Target, a BolA family transcriptional regulator from a Rhodobiaceae bacterium: MTQVCQIIEQKLRDTYTPQYLHISDESHLHAGHSGARPEGETHFRVHMVAALFDAMNRIDRQRHVLDCLADELQGPVHALALKLQSPKEAEKT

Starting binder, a nanobody: QVQLQESGGGLVQAGGSLRLSCAASGSISSTYVMTWYRQAPGKQREWVATMTEDGRITYASSVEGRFTLSRDNAKNTVYLQMNSLKPEDTAVYYCNLVDIFRAYWGQGTQVTVSS

Here is the predicted structure of the unmutated complex.
Amino acid sequence: MTQVCQIIEQKLRDTYTPQYLHISDESHLHAGHSGARPEGETHFRVHMVAALFDAMNRIDRQRHVLDCLADELQGPVHALALKLQSPKEAEKT
Amino acid sequence: QVQLQESGGGLVQAGGSLRLSCAASGSISSTYVMTWYRQAPGKQREWVATMTEDGRITYASSVEGRFTLSRDNAKNTVYLQMNSLKPEDTAVYYCNLVDIFRAYWGQGTQVTVSS
Repeated sequence: MTQVCQIIEQKLRDTYTPQYLHISDESHLHAGHSGARPEGETHFRVHMVAALFDAMNRIDRQRHVLDCLADELQGPVHALALKLQSPKEAEKT
Repeated sequence: QVQLQESGGGLVQAGGSLRLSCAASGSISSTYVMTWYRQAPGKQREWVATMTEDGRITYASSVEGRFTLSRDNAKNTVYLQMNSLKPEDTAVYYCNLVDIFRAYWGQGTQVTVSS
């Protein structure tokens, strides 16, 4: 939707080649914090399914993604909620 | 840089078998996965099976028990043995390798299962 979201999406697609990627800007859900910002871009939720995660434990997945998005987290992004699954794990939901 | 070449696709009768190959050439990082995906006309690309570098294998529920993934390390080749094929297995099958730096795709190979 916005420039920050597009950057996040591009970085994640380039690095992980996910079979599923959904990014939502949840800044509006923090009414006292983000209610006056029409474009948001401070709170994101990411659900990603990628085969590379079969080679990583849960801690390594989170660490790797946070490193991938370090510039955004040092800049406009205040909070990032991650759901990171292998393809097989995604079948069991 | 890694290049992937699929082969082994074709036309087969329902209940038959095919063996797909994915040969990898070039420099491969020590952490990677090799994955087969398939895409039927009008459908989204579907995950089929994954092998990690250390040889762990997972299968999509739709193919488990019928498909077997294996690897020949001497040839840097991954094989997908497809048995008990059904018309719904008809798709273009893609080989994919992902490491911590990049993803690589083959061109795909057509598998057609007639009833």

The site combines the target's helical Ala51, Leu52 and Asp54, its loop residue Thr17, and a helical patch of Pro87, Lys88 and Glu91. The nanobody reaches it with all three CDR loops and some framework. Numbering is sequential along each chain, not by an antibody scheme.

All structures and outcomes here are computed, and none comes from an experiment. Each mutant carries substitutions in the binder and is compared with the reference, the best design up to that point.

## Positions 96 and 100

Problem: What does Asn96→Gln/Ile100→Thr do in CDR3?

Solution: Predicted affinity falls sharply, and no reliable pose emerges. In the reference, Asn96 brushes target Thr17, while Ile100 grazes target Thr15, Leu52 and His64. Either the longer amide or the loss of hydrophobic surface could be responsible.

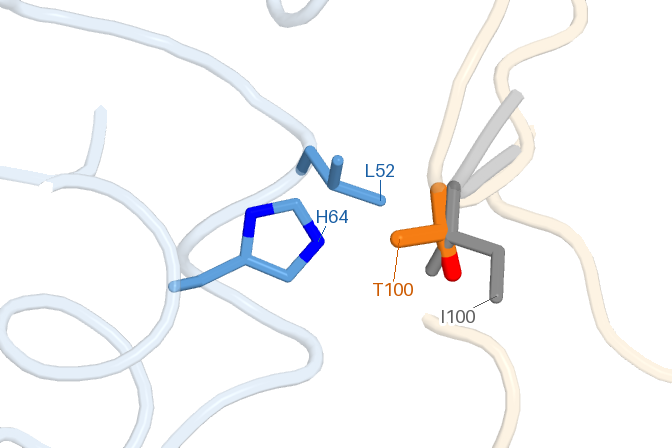
Ile100→Thr overlaid on the reference pose near target Leu52 and His64, with the old side chain gray, the new one orange and target residues blue. These views use one predicted model apiece and draw its polar contacts as dashes; the text goes by what most predictions agree on, which may be fewer bonds.

## Positions 52 and 96

Problem: How does Thr52→Gly/Asn96→Lys fare?

Solution: Computed binding goes far down, with no dependable docking. Glycine removes the CDR2 side chain that rests on target Asp54, and lysine brings a long, charged group near target Thr17. Their effects cannot be separated.

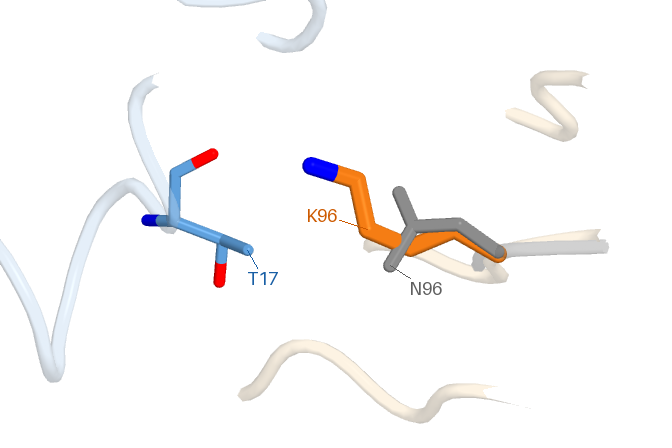
Asn96→Lys overlaid on the reference pose beside target Thr17.

## Position 56

Problem: What follows from Arg56→Thr in CDR2?

Solution: Predicted affinity falls steeply, and the pose becomes uncertain. Arginine donates a hydrogen bond to the backbone of target Asp54, which threonine is probably too short to reach.

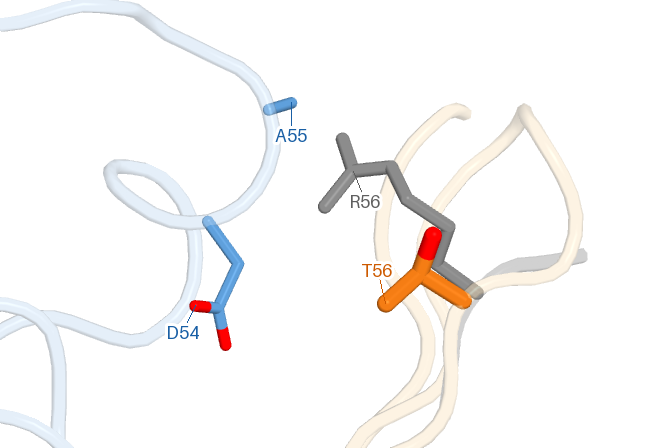
Arg56→Thr overlaid on the reference pose near target Asp54 and Ala55.

## Positions 59 and 99

Problem: What is the effect of Tyr59→Met/Asp99→Asn?

Solution: Computed binding goes up, and this mutant becomes the reference. Binder residue 59 keeps its hydrogen bond to target Lys88, made through the backbone. In CDR3, residue 99 still only skims target Thr15 and Leu52, while binder Ile100 replaces Val98 in packing on Leu52. Removing a charge near that leucine may help, but neither substitution is tested alone.

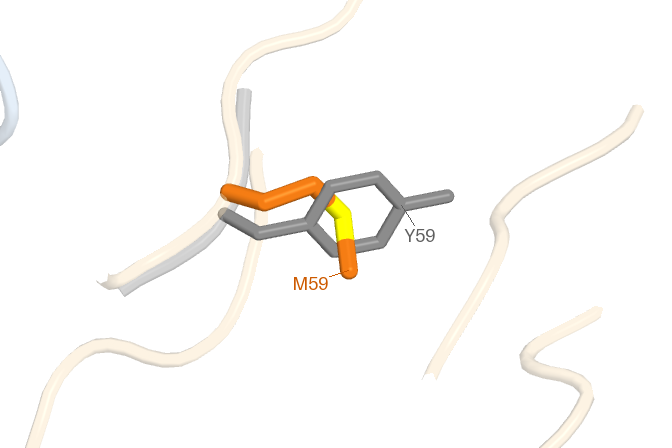
Tyr59→Met, with no target residue close enough to draw.

## Positions 31 and 103

Problem: Where does Thr31→Ile/Ala103→Gly lead?

Solution: Predicted affinity rises greatly, and both substitutions carry forward. In CDR1, residue 31 gives up faint contact with target Leu52 and Ala55. In CDR3, residue 103 trades packing on target Thr17 for a backbone-to-backbone hydrogen bond with target Asp14.

Binder Asn96 now hydrogen-bonds to Thr17, and binder Thr35 and Thr52 pack on target Ala51 and Ala55, respectively. Binder Thr50 and Ile100 stop packing on target Asp54 and Leu52. Glycine plausibly lets the loop settle closer, although the gain belongs to the pair.

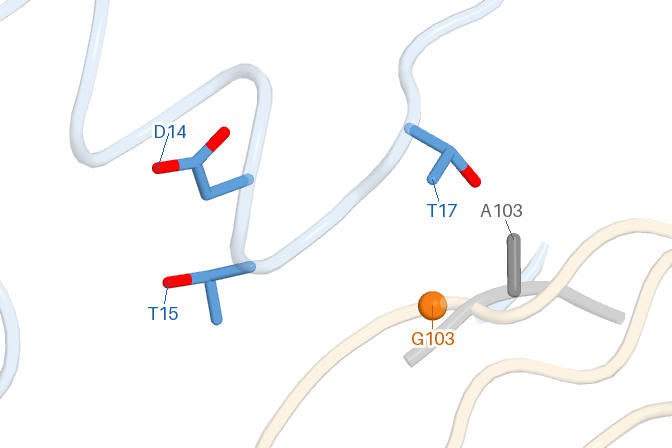
Ala103→Gly beside target Asp14, Thr15 and Thr17.

## Position 33

Problem: How does CDR1 respond to Val33→Tyr?

Solution: Computed binding drops a long way, leaving no trustworthy pose. Valine lies against target Ala51 and Leu52, a hydrophobic surface that suits a compact side chain. A tyrosine ring probably cannot fit.

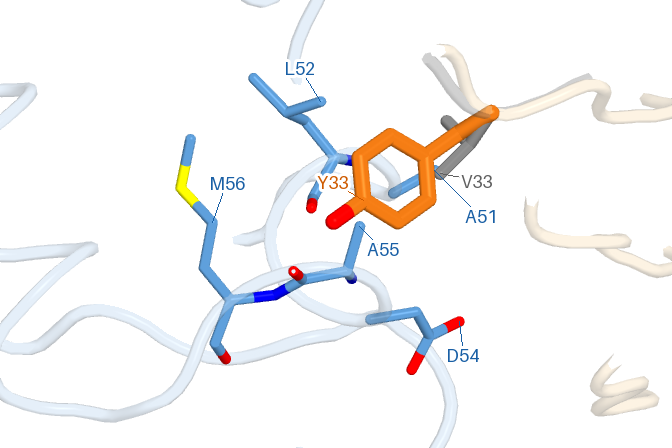
Val33→Tyr overlaid on the reference pose near target Ala51, Leu52, Asp54, Ala55 and Met56.

## Position 56

Problem: What happens with Arg56→Pro?

Solution: The fall in predicted affinity is large. The hydrogen bond to the target's Asp54 backbone disappears, and proline makes no lasting contact. It has no donor to offer and may also distort CDR2.

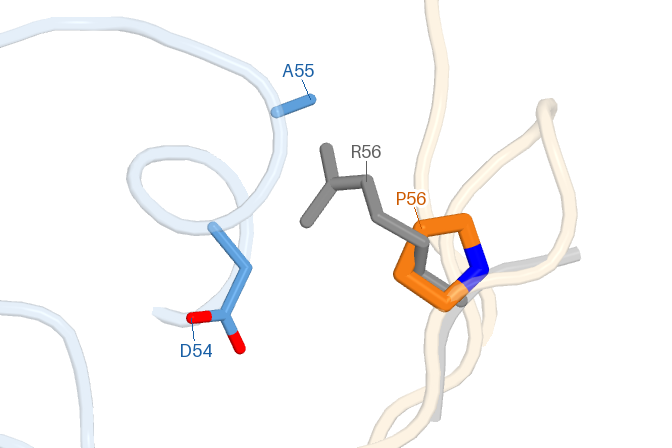
Arg56→Pro near target Asp54 and Ala55.

## Position 53

Problem: What comes of Glu53→Asn in CDR2?

Solution: Computed binding is essentially unchanged, and the reference stays. Neither side chain touches the target consistently, so this charge seems to matter little.

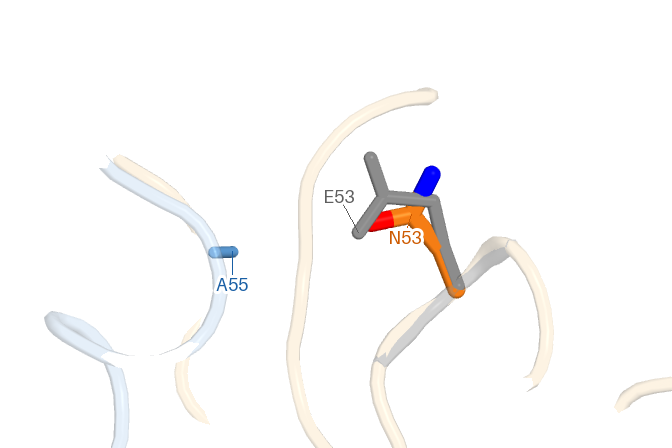
Glu53→Asn near target Ala55.

## Positions 99 and 102

Problem: How does Asn99→Tyr/Arg102→Lys affect the design?

Solution: Predicted affinity falls heavily. Tyrosine loses asparagine's light contact with target Thr15 and Leu52, while lysine grazes target Asp14 and Thr15 as arginine does. Binder Phe101 gains packing on target His64. CDR3 may shift unfavorably, but the contacts do not explain so large a loss.

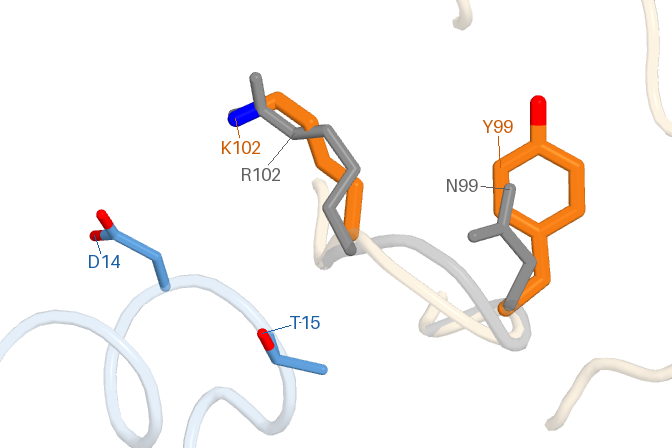
Asn99→Tyr/Arg102→Lys near target Asp14 and Thr15.

## Position 52

Problem: What does Thr52→Ser change?

Solution: Computed binding goes down. Threonine packs against target Asp54 and Ala55, whereas serine hardly reaches them. Both have a hydroxyl, so threonine's methyl group likely supplies the useful contact.

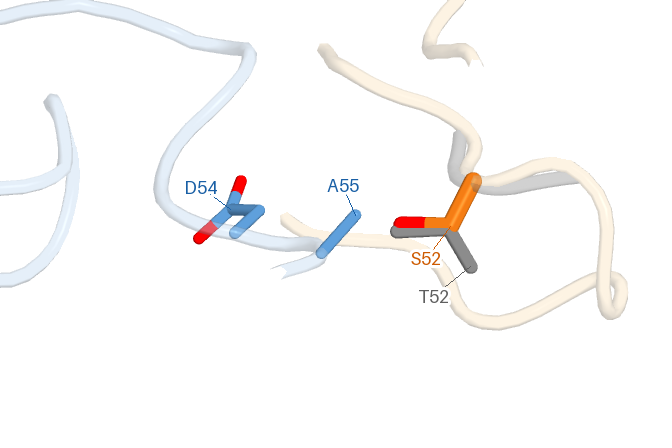
Thr52→Ser beside target Asp54 and Ala55.

## Position 56

Problem: What is the result of Arg56→Phe?

Solution: Predicted affinity falls. The ring only brushes target Asp54 and cannot hydrogen-bond to its backbone, and binder Asn96 loses its bond to target Thr17. Bulk apparently cannot replace arginine's long-reaching donor.

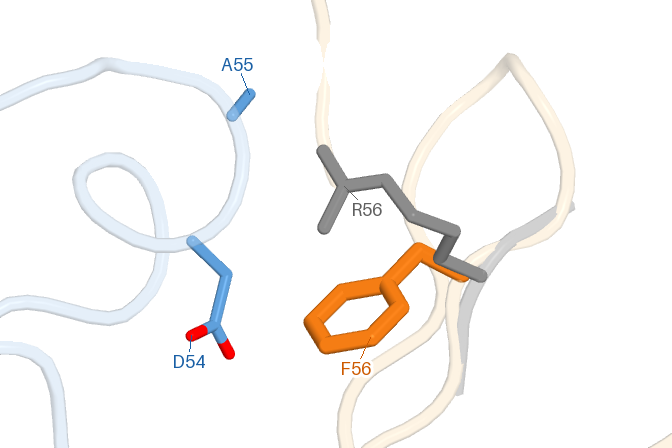
Arg56→Phe near target Asp54 and Ala55.

## Position 35

Problem: How does Thr35→Leu in CDR1 turn out?

Solution: Computed binding goes down markedly. Leucine still packs on target Ala51, and binder Tyr37 gains contact with target Gln19. However, binder Asn96 loses its hydrogen bond to target Thr17, and the binder's Ile100 backbone loses one to target His64. The larger side chain may wedge the surfaces apart.

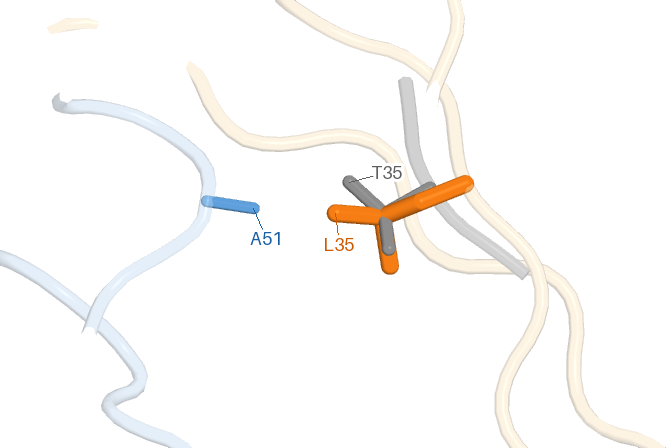
Thr35→Leu beside target Ala51.

## Position 30

Problem: What does Ser30→Gly do in CDR1?

Solution: Predicted affinity rises, making this mutant the new reference. Neither residue holds a contact with the target, so the interface offers no explanation. Glycine might ease the loop's conformation.

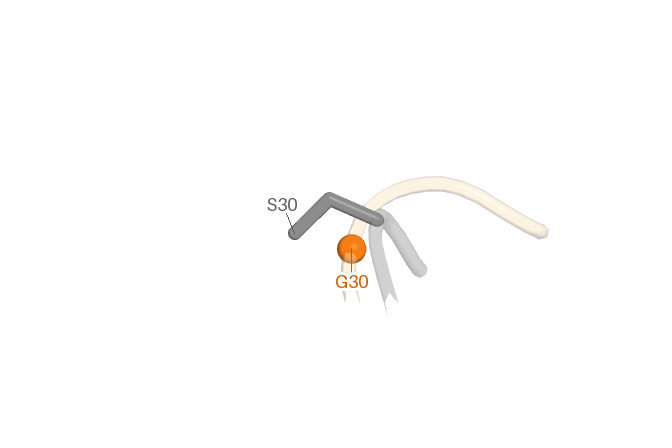
Ser30→Gly, with no target residue near enough to show.

## Positions 52 and 101

Problem: What follows from Thr52→Gly/Phe101→Trp?

Solution: There is a large drop in computed binding. Glycine abandons the packing on target Asp54 and Ala55, and binder Ile100 stops packing on target His64. In CDR3, tryptophan merely skims target Thr15, like phenylalanine. The serine mutant makes position 52 a likely contributor, though tryptophan may share the cost.

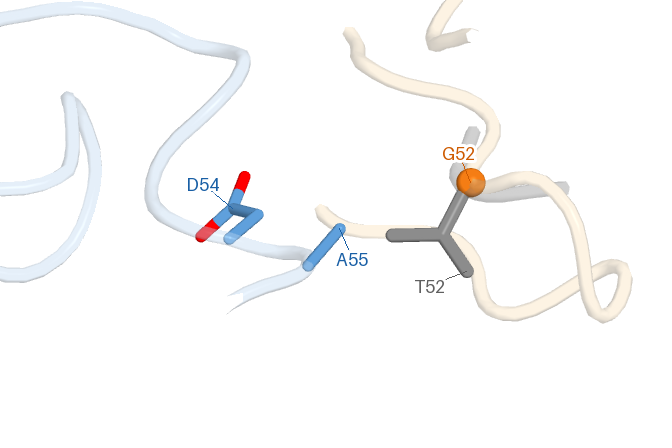
Thr52→Gly near target Asp54 and Ala55.

## Position 58

Problem: How does Thr58→Leu in CDR2 compare?

Solution: Predicted affinity holds about level, and the reference is kept. Threonine hydrogen-bonds to target Asp54 and packs on target Lys88, while leucine packs on both. Binder Ser61 loses a hydrogen bond to Lys88, and binder Thr52 and Ile100 lose packing on target Ala55 and His64. Leucine's larger surface may offset these losses.

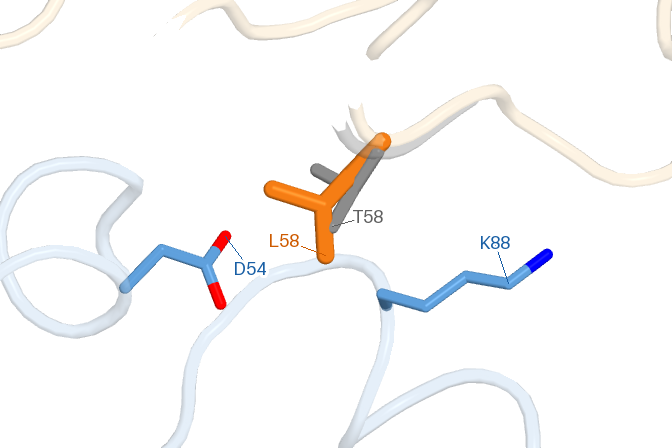
Thr58→Leu with target Asp54 and Lys88.

## Positions 98 and 102

Problem: What happens to CDR3 with Val98→Tyr/Arg102→Ser?

Solution: Computed binding goes down substantially. Valine sits on target Tyr16 and Leu52, but tyrosine lies on target Thr17 and Ala51 instead. Serine loses arginine's faint contact with target Asp14 and Thr15. Binder Thr50 gains packing on target Asp54, while binder Thr35, Thr52 and Asn96 lose their holds on target Ala51, Ala55 and Thr17. The ring may be too large, though it is not tested alone.

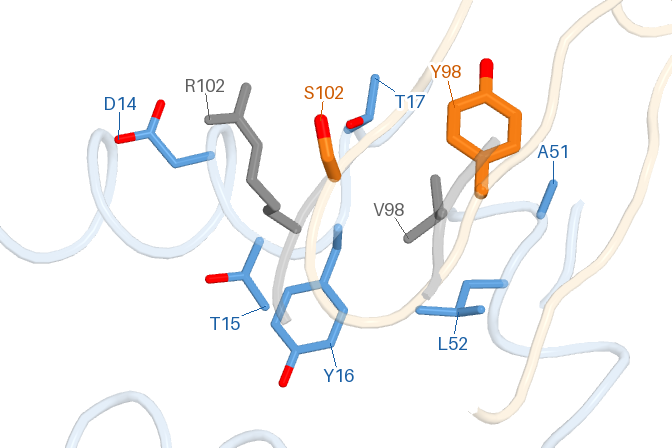
Val98→Tyr/Arg102→Ser among target Asp14, Thr15, Tyr16, Thr17, Ala51 and Leu52.

## Positions 56 and 98

Problem: What is the effect of Arg56→Thr/Val98→Met?

Solution: Predicted affinity falls. Threonine loses the bond to the target's Asp54 backbone, while methionine preserves packing on target Tyr16 and Leu52. Binder Thr50 gains packing on Asp54, but CDR3 loses hydrogen bonds to target Asp14 and Thr17 and packing on target His64. Arg56→Thr alone is costly in the starting design, so methionine's share is unclear.

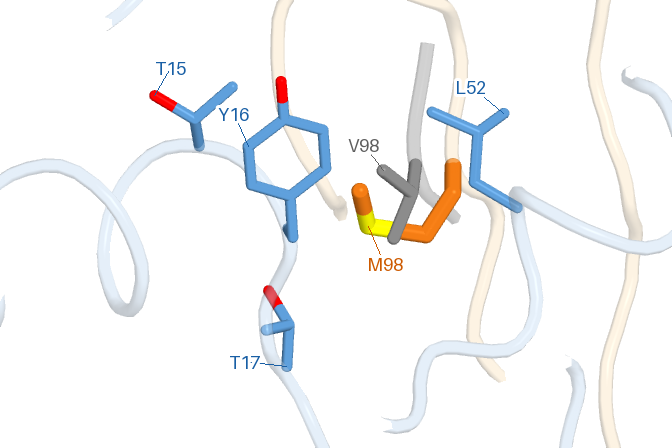
Val98→Met near target Thr15, Tyr16, Thr17 and Leu52.

## Position 98

Problem: What comes of Val98→Ile?

Solution: Computed binding goes down. Isoleucine keeps target Leu52 but packs on target Thr17 in place of Tyr16. Binder Asn96 and Gly103 lose their hydrogen bonds to target Thr17 and Asp14. Even one extra carbon appears to unseat CDR3.

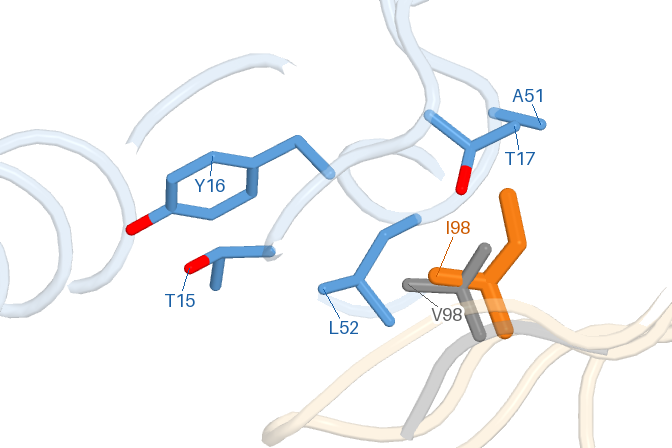
Val98→Ile among target Thr15, Tyr16, Thr17, Ala51 and Leu52.

## Positions 50 and 56

Problem: How does CDR2 respond to Thr50→Ile/Arg56→Ser?

Solution: Predicted affinity falls considerably. Where threonine grazes target Ala51 and Asp54, isoleucine packs on both and on target Pro87, and binder Trp47 gains contact with target Gln19 and Glu91. Yet serine loses the Asp54 backbone bond, and binder Thr35 and Asn96 lose their holds on target Ala51 and Thr17. This fits the other Arg56 mutants, although isoleucine may also contribute.

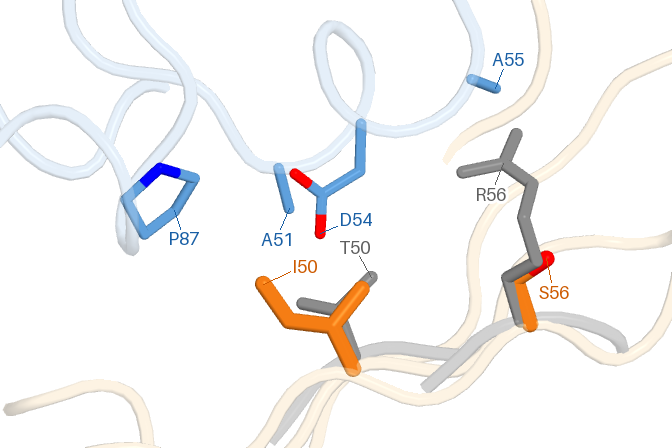
Thr50→Ile/Arg56→Ser near target Ala51, Asp54, Ala55 and Pro87.

## The resulting design

The best design carries Ser30→Gly/Thr31→Ile/Tyr59→Met/Asp99→Asn/Ala103→Gly. Its predicted affinity is far above that of the start, and its interface is modelled with confidence.

Final sequence: QVQLQESGGGLVQAGGSLRLSCAASGSISGIYVMTWYRQAPGKQREWVATMTEDGRITMASSVEGRFTLSRDNAKNTVYLQMNSLKPEDTAVYYCNLVNIFRGYWGQGTQVTVSS

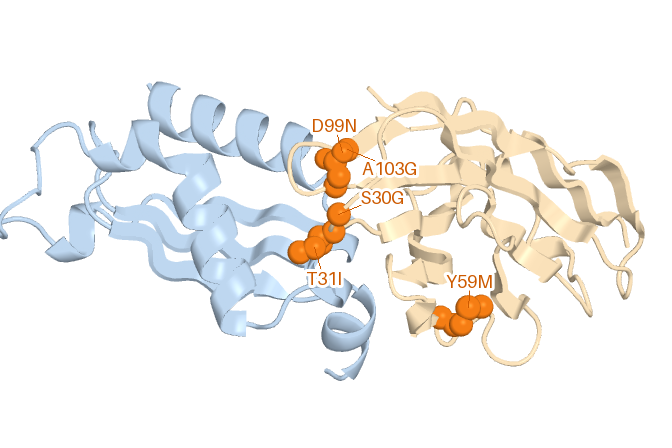
The final complex, with the target pale blue, the binder pale orange and side chains that differ from the start as orange spheres.

## What this target wants

The predictions favor compact side chains against the target's Tyr16, Ala51, Leu52 and Ala55: the binder's Val33, Thr35, Thr52 and Val98. Target Asp54 is best served by a long hydrogen-bond donor, binder Arg56, while binder position 58 accepts threonine or leucine.

In CDR3, the models favor Asn96 bonding to target Thr17, the Gly103 backbone bonding to target Asp14, and Ile100 meeting target His64. Gly103 arrives together with Ile31, so its own contribution is inferred. Binder Gly30 also helps, without touching the target.

The target's Pro87, Lys88 and Glu91 are held by the binder's Trp47 packing, Ser61 and Met59 backbone hydrogen bonds, and a salt bridge from binder Glu64 to Lys88. Binder Trp105 covers target Thr17. These framework residues are never varied, so their importance is untested.

The predictions argue against enlarging binder positions 33, 35 or 98, shrinking Thr52, or replacing Arg56. They give little reward for new packing that comes at the expense of the hydrogen bonds to target Thr17 or the target's Asp54 backbone.